Designing a nanobody against a zinc ribbon protein

The target was a zinc ribbon domain-containing protein from Actinomycetes, and the binder was a nanobody. Both are numbered sequentially here, without an antibody numbering scheme.

Target sequence: MTHRVYCSICGRRFHRRTKTRRHVSYKFWWCETATRGKGNPCHAPQVRETELRRAITCVLDLGEWENDAVLEQVRTITISPNRQAVVTLEDGRVHTITLGEEN

Starting nanobody: QVQLQESGGGLVQAGGSLRLSCTTSGLTSSHYYMSWFRQAPGEEREFVGAILASDDNTDYADSVKGRFTISRDNAKNTFYLQMNSLKTEDTAVYYCAALVISTDRGPPLYRYWGQGTQVTVSS

This is the structural model for those sequences.
Amino acid sequence: MTHRVYCSICGRRFHRRTKTRRHVSYKFWWCETATRGKGNPCHAPQVRETELRRAITCVLDLGEWENDAVLEQVRTITISPNRQAVVTLEDGRVHTITLGEEN
Amino acid sequence: QVQLQESGGGLVQAGGSLRLSCTTSGLTSSHYYMSWFRQAPGEEREFVGAILASDDNTDYADSVKGRFTISRDNAKNTFYLQMNSLKTEDTAVYYCAALVISTDRGPPLYRYWGQGTQVTVSS
């Protein structure tokens, strides 16, 4: 999924990151501009990998995450500040789905 | 050929209101963000807000939330930025730009930009 997840604000990629909270580590995705820690304002949300995977499997009507199936079918995912994801498929279909909140 | 043209800029007193227009032509996709950006002299370009053309979902920068509203008129192929409660800090050249979601696998870029319209807010 690297190079397929983008920010609707700046058009730049989301990157996969690790966050530790209450001694538990989890993977999340966040816009590269937002992660730079400068005054450049990108208000992209953080998205848990589990939620990104749930949303994609829902769009593809899969029972579970299948990496090869996802890489074959998903063209791009564009994420907005209000946690909407626009998923484009290689066959030309376009889906909008809401991403769950970060805990 | 995609063309975007802003209009409606001008001089307005602080606390006043102004409505900008972005007229579009040549956009054939139904899946794009129409976004407003602004740039003051010597500053980096700043995101103001966006509307997703397929469902009219809107997003705004925190600095303008509650004061600015994006809307559209499909019959006129026009998007609007309604700016209320204007502050001197809102002084900038305002641009509309389109991010076409379904173009290719490469990074989505704001490939289409208007020429900009000046907004000046006086105290």

The starting design lay across several target strands and their neighboring loops. In its CDR1, H31 packed on the target's V94, and Y33 on S8 and S80. In CDR2, L52 rested on the target's V86, while N57 and D59 hydrogen bonded to the loop residue N82. CDR3 reached the target's Y6, S8, R75, V86 and E90, and the framework residue F47 touched the target's I9.

All structures and outcomes below were computed, so they are plausible predictions that no experiment has checked. Each mutant was made from, and compared with, the best design so far, called the template.

The first mutant carried L52Y, at the CDR2 leucine that packed on the target's V86. Predicted binding was improved, and the mutant became the template. The tyrosine kept the V86 contact and also reached the target's T96, probably because its longer, flat side chain could cover more of the strand surface.

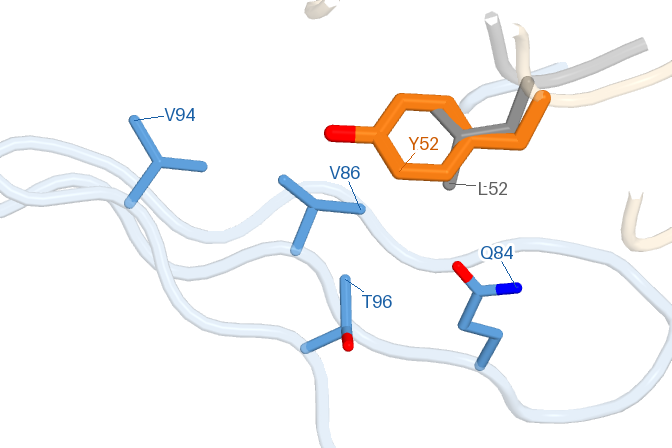
L52Y is shown with the old side chain in gray, the new one in orange, and the target's Q84, V86, V94 and T96 in blue. Throughout, dashed lines are the polar contacts of just the one model drawn; only those that persist from model to model count as bonds in the text.

Y33R was paired with N57K. In the template, Y33 packed on the target's S8, S80 and V86, while N57 hydrogen bonded to N82 and touched Q84. The calculation strongly disfavored the pair and gave no reliable binding mode. Long, charged side chains may have suited these uncharged partners poorly, although neither edit could be blamed separately.

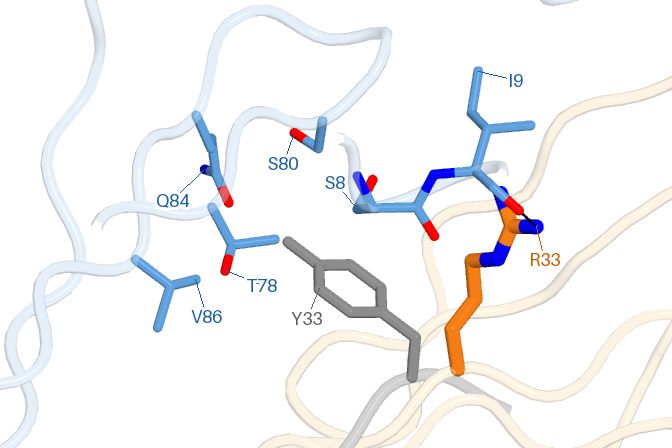
Y33R is shown near the target's S8, T78, S80 and V86.

H31M replaced the CDR1 histidine that lay against the target's V94. This single edit was computed to be highly unfavorable, and the nanobody could no longer be placed with confidence. Methionine might seem a natural partner for valine, but the site perhaps needed a more compact, polar group.

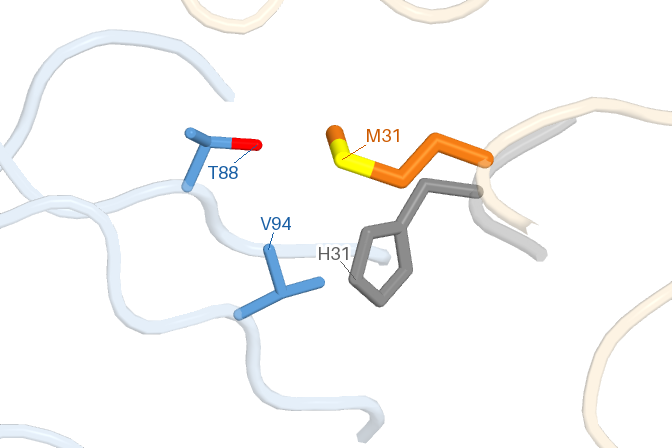
H31M is shown with the target's T88 and V94.

Two tyrosines changed together in Y33E and Y110F. Y33 covered the target's S8, S80 and V86, and Y110 in CDR3 packed on I9 and hydrogen bonded to the backbone of S8 and I9. Predicted binding was greatly reduced, with no dependable model of the complex. Trading a packing ring for a charge could have been responsible, as could removing the hydroxyl at 110.

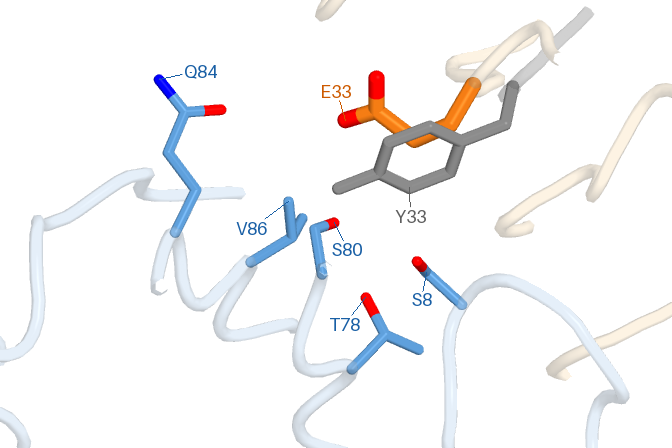
Y33E is shown beside the target's S8, T78, S80 and V86.

H31F and Y33W enlarged the CDR1 rings that touched the target's V94 and its S8, S80 and V86, respectively. The mutant was heavily disfavored by the calculation, and its placement was uncertain. Keeping both positions aromatic was not enough, possibly because ring size or the arrangement of polar atoms mattered.

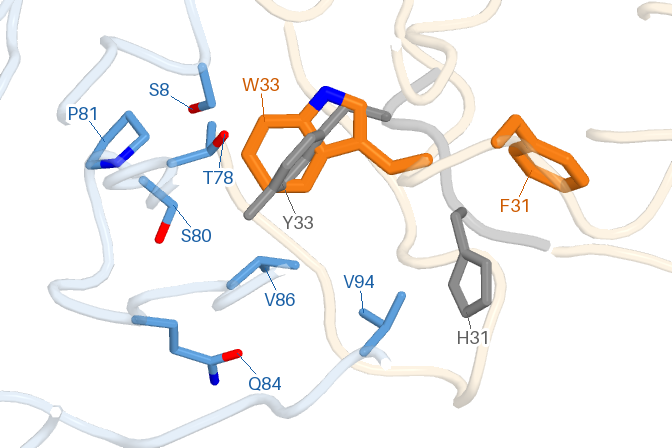
Y33W and H31F are shown with target residues including S8, S80, V86 and V94.

Y52F came with T103R. Y52 packed on the target's V86 and T96, and T103 in CDR3 made a backbone hydrogen bond to R75. Predicted binding was reduced. Both new residues preserved those contacts, but the binder's D59 lost a hydrogen bond to the target's N82. The missing tyrosine hydroxyl may have mattered, or the new arginine may have been repelled by the target's R75.

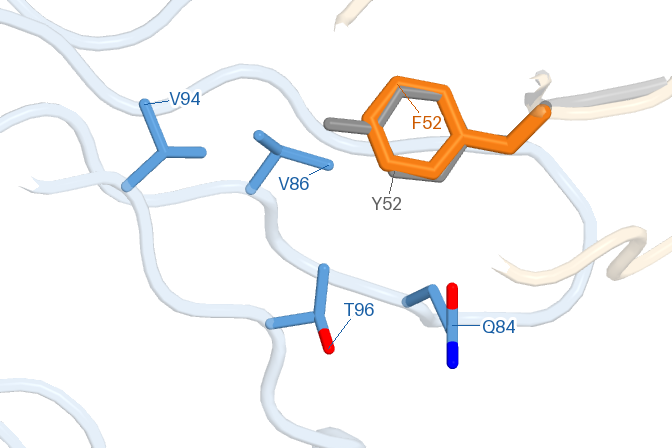
Y52F is shown against the target's Q84, V86, V94 and T96.

Y52K and D59R put positive charges into CDR2, where Y52 covered the target's V86 and T96, and D59 packed on P81 and N82 and hydrogen bonded to N82. The combination was computed to be very unfavorable and yielded no trustworthy pose. Lysine lacks a flat packing face, and arginine cannot accept hydrogen bonds as aspartate does, so either edit could have done the damage.

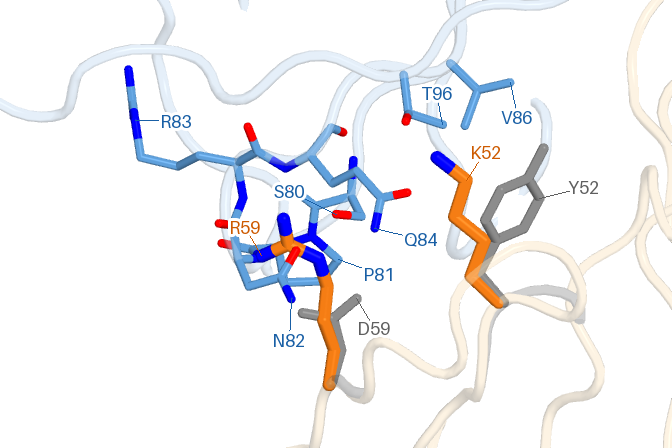
D59R and Y52K are laid onto the earlier design's pose, near the target's P81, N82, V86 and T96.

In the next mutant, N57Q lengthened the amide that met the target's N82 and Q84, and I101K replaced a CDR3 residue packed on V86. Predicted binding was sharply reduced, and the model settled on no convincing arrangement. A charge against valine was a plausible cause, though the longer amide might also have missed its partner.

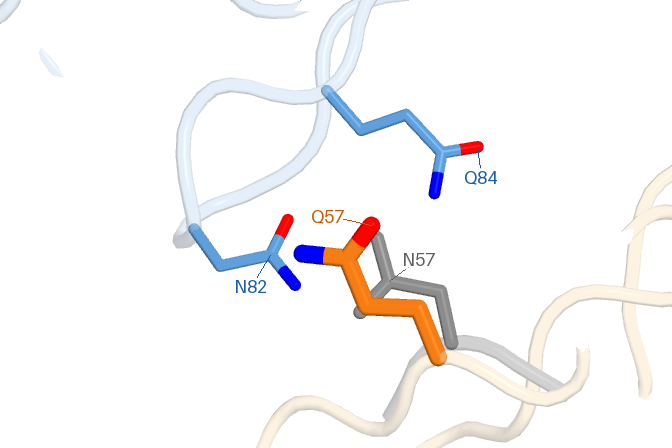
N57Q is laid onto the earlier design's pose beside the target's N82 and Q84.

Y33T and N57S shortened the side chains that reached the target's S8, S80 and V86 and its N82 and Q84, respectively. The calculation disfavored this by a wide margin and left the binding mode unresolved. Both replacements could still form hydrogen bonds, but they may have been too short to reach the same partners.

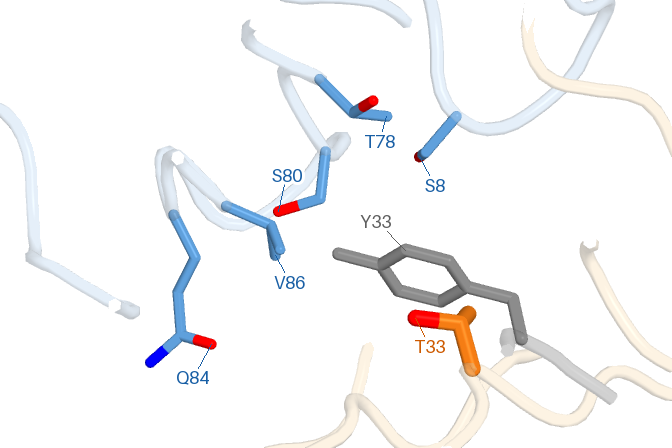
Y33T is shown with the target's S8, T78, S80 and V86.

Y33G removed the side chain that covered the target's S8, S80 and V86, while R105W changed a CDR3 arginine that by now only grazed R75. The result was computed to be strongly unfavorable, without a credible docked structure. Losing the tyrosine seemed the likelier cause, since the arginine had made so little contact, but the added bulk of tryptophan could not be excluded.

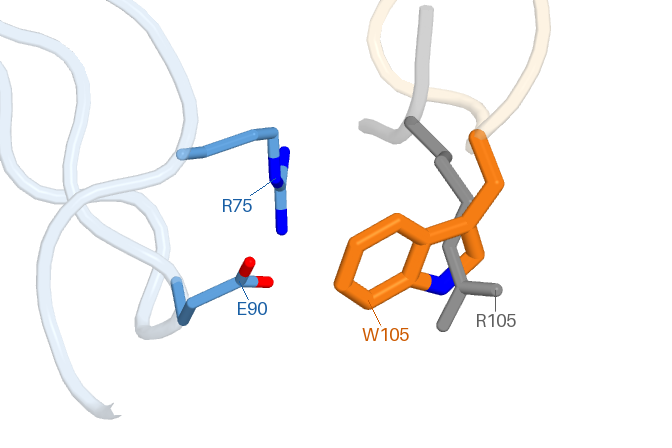
R105W is shown near the target's R75 and E90.

Y33K altered the same tyrosine, this time with P107L at a CDR3 proline that packed on the target's Y6. Predicted binding was much reduced, and no pose could be trusted. Lysine probably could not reproduce the ring's packing, and losing proline may also have loosened the loop.

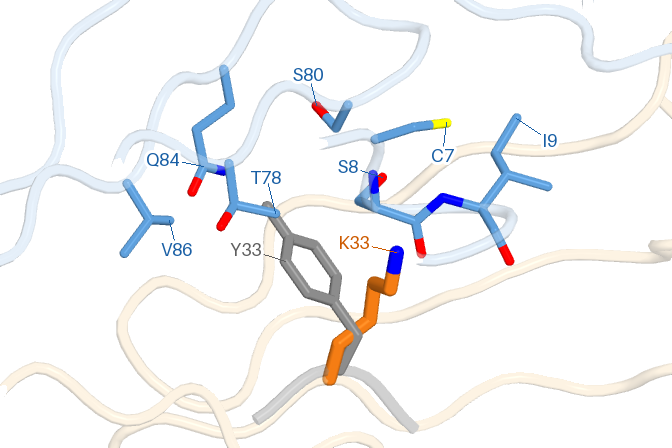
Y33K is laid onto the earlier design's pose near the target's S8, I9, S80 and V86.

H31N was combined with D55N. H31 packed on the target's V94, whereas D55 in CDR2 only brushed Q84 and T96. This mutant was strongly favored by the calculation and became the template. N31 kept the V94 contact and added a hydrogen bond to the target's T88, while N55 barely met T96. The binder's Y33 moved from the target's S80 to T78, and its R105 gained packing on R4 and a backbone hydrogen bond to Y6. The short amide at 31 offered an attractive explanation, but removing the charge at 55 may have contributed too.

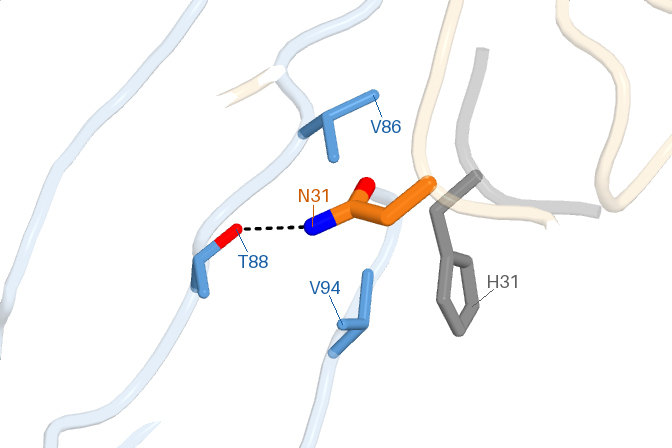
H31N is shown with the target's V86, T88 and V94.

M34I changed a CDR1 residue with no steady target contact, and G106Y changed a CDR3 glycine that lightly touched the target's Y6 and T76. Predicted binding was improved, so both edits were carried into the template. I34 made no steady contact either, and Y106 only skimmed the target's R75, but the pose shifted. The binder's F37, F47 and L99 gained packing on the target's I9, H43 and G11, respectively. Its R45 and T103 lost backbone hydrogen bonds to N40 and R75, and its R105 moved away from the like charge of R4. The benefit was probably indirect, perhaps arising from altered loop shape.

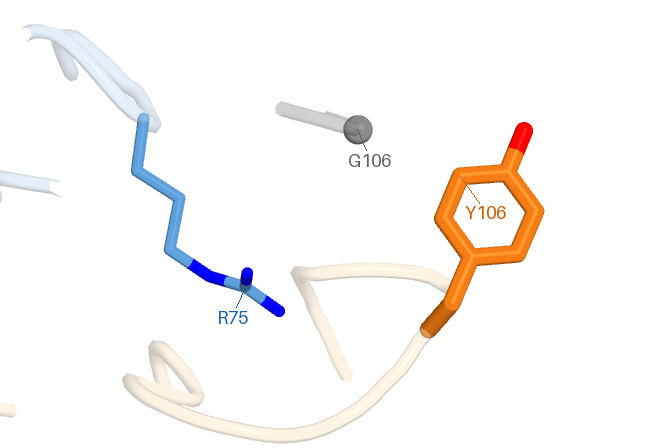
G106Y is shown near the target's R75, with the old binder laid onto the new pose.

L99F enlarged the CDR3 leucine that packed on the target's S8 and G11. The edit was computed to be highly unfavorable. Phenylalanine kept those contacts and added I9 and C10, yet the binder's Y33 exchanged its hydrogen bond to the target's T78 for one to S80. The binder's F37 also left I9, and its N57 left Q84 while gaining a bond to the P81 backbone. The ring apparently won local contacts at the expense of the wider fit.

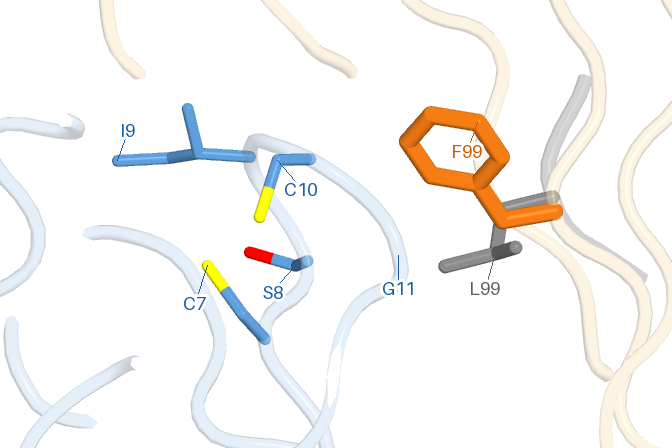
L99F is shown against target residues C7 through G11.

Y52K and D59R were then tried on the updated template, where Y52 still packed on the target's V86 and T96, and D59 met P81 and N82. The calculation again strongly disfavored them, and no reliable pose emerged. The intervening edits evidently had not made these positive charges acceptable together.

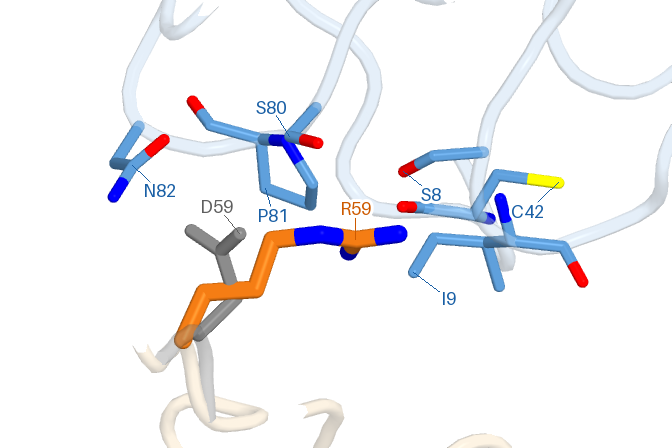
D59R is laid onto the earlier design's pose near the target's S80, P81 and N82.

Y33V was made alone, at a tyrosine that now packed on the target's S8 and T78 and hydrogen bonded to T78. Predicted binding was greatly reduced. Valine scarcely reached S8, and the binder's N57 lost its hold on the target's N82 and Q84. New contacts from D59 to the target's N82 and from R111 to C10 did not compensate. This isolated edit suggested that tyrosine's reach and hydroxyl were important, consistent with every earlier replacement there.

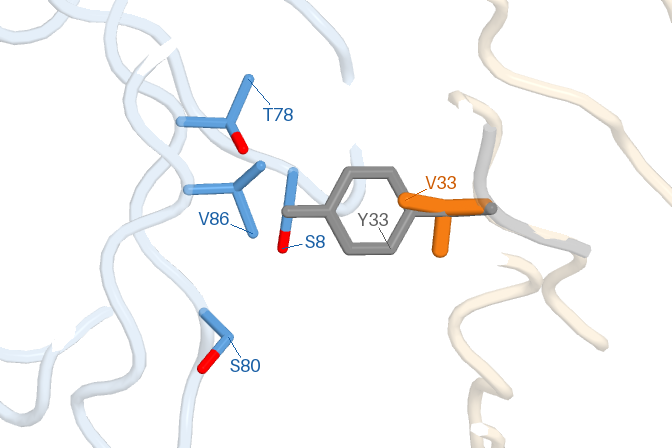
Y33V is shown with the target's S8, T78, S80 and V86.

N31R replaced the asparagine that hydrogen bonded to the target's T88 and packed on V94. The calculation disfavored it. Arginine lost the hydrogen bond and made only glancing contact with V94. As with methionine, a long, flexible side chain seemed poorly matched to this site.

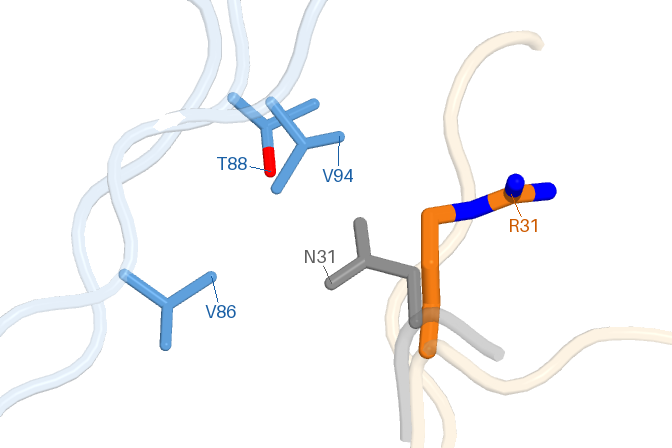
N31R is shown beside the target's V86, T88 and V94.

Y52G and L99V trimmed the residues that packed on the target's V86 and T96 and on its S8 and G11, respectively. Predicted binding was severely reduced. G52 had no steady contact, although V99 kept the leucine's partners and added C10. The pose shifted, separating the binder's N31 from the target's T88 and moving its Y33 from T78 toward S80 and P81. Losing the ring at 52 was a likely cause, but the edits were not tested separately.

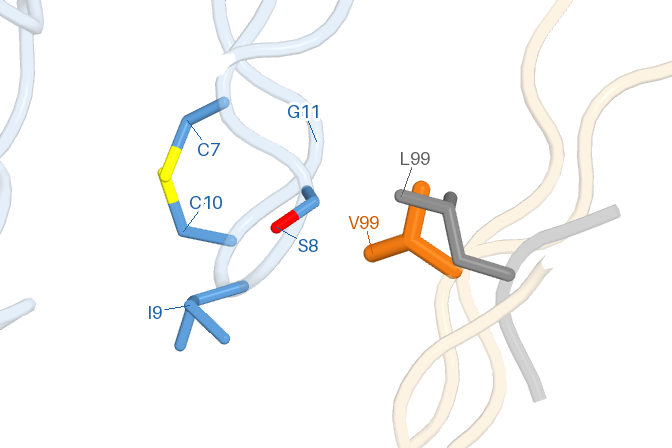
L99V is shown against target residues C7 through G11.

The best design overall was therefore the template carrying H31N, M34I, L52Y, D55N and G106Y. Its predicted binding was greatly improved over the start, and its interface was modelled with confidence.

Final nanobody: QVQLQESGGGLVQAGGSLRLSCTTSGLTSSNYYISWFRQAPGEEREFVGAIYASNDNTDYADSVKGRFTISRDNAKNTFYLQMNSLKTEDTAVYYCAALVISTDRYPPLYRYWGQGTQVTVSS

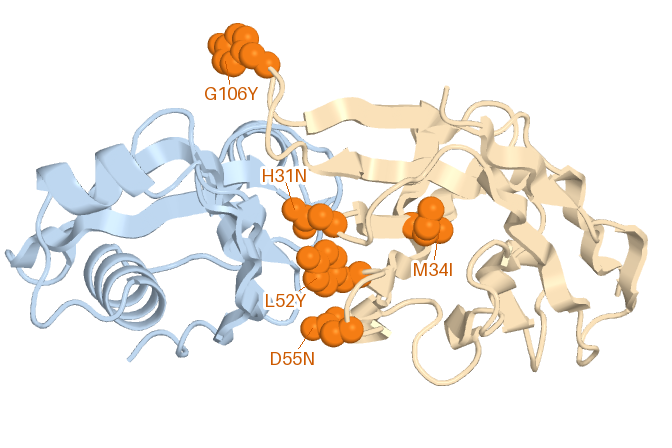
The whole final complex is shown with the target in pale blue, the binder in pale orange, and side chains that differ from the start as orange spheres.

For this target, the predictions favored a binder that covered the exposed strands with tyrosines and made short polar contacts nearby. The best supported choices were Y33 against the target's S8 and T78, Y52 across V86 and T96, and a compact amide at 31 meeting T88 and V94. At binder position 99, leucine suited the target's S8 and G11 better than a bulky ring did.

The favored design also kept N57 and D59 at the target's N82 loop, and I101 on T78 and T88, although these were only varied alongside other edits. Its framework phenylalanines packed on the target's I9, and its CDR3 packed on Y6 and made backbone hydrogen bonds to R75. The predictions argued against replacing Y33, placing long side chains at 31, introducing positive charges at the CDR2 contacts, or adding local packing that disturbed the rest of the interface.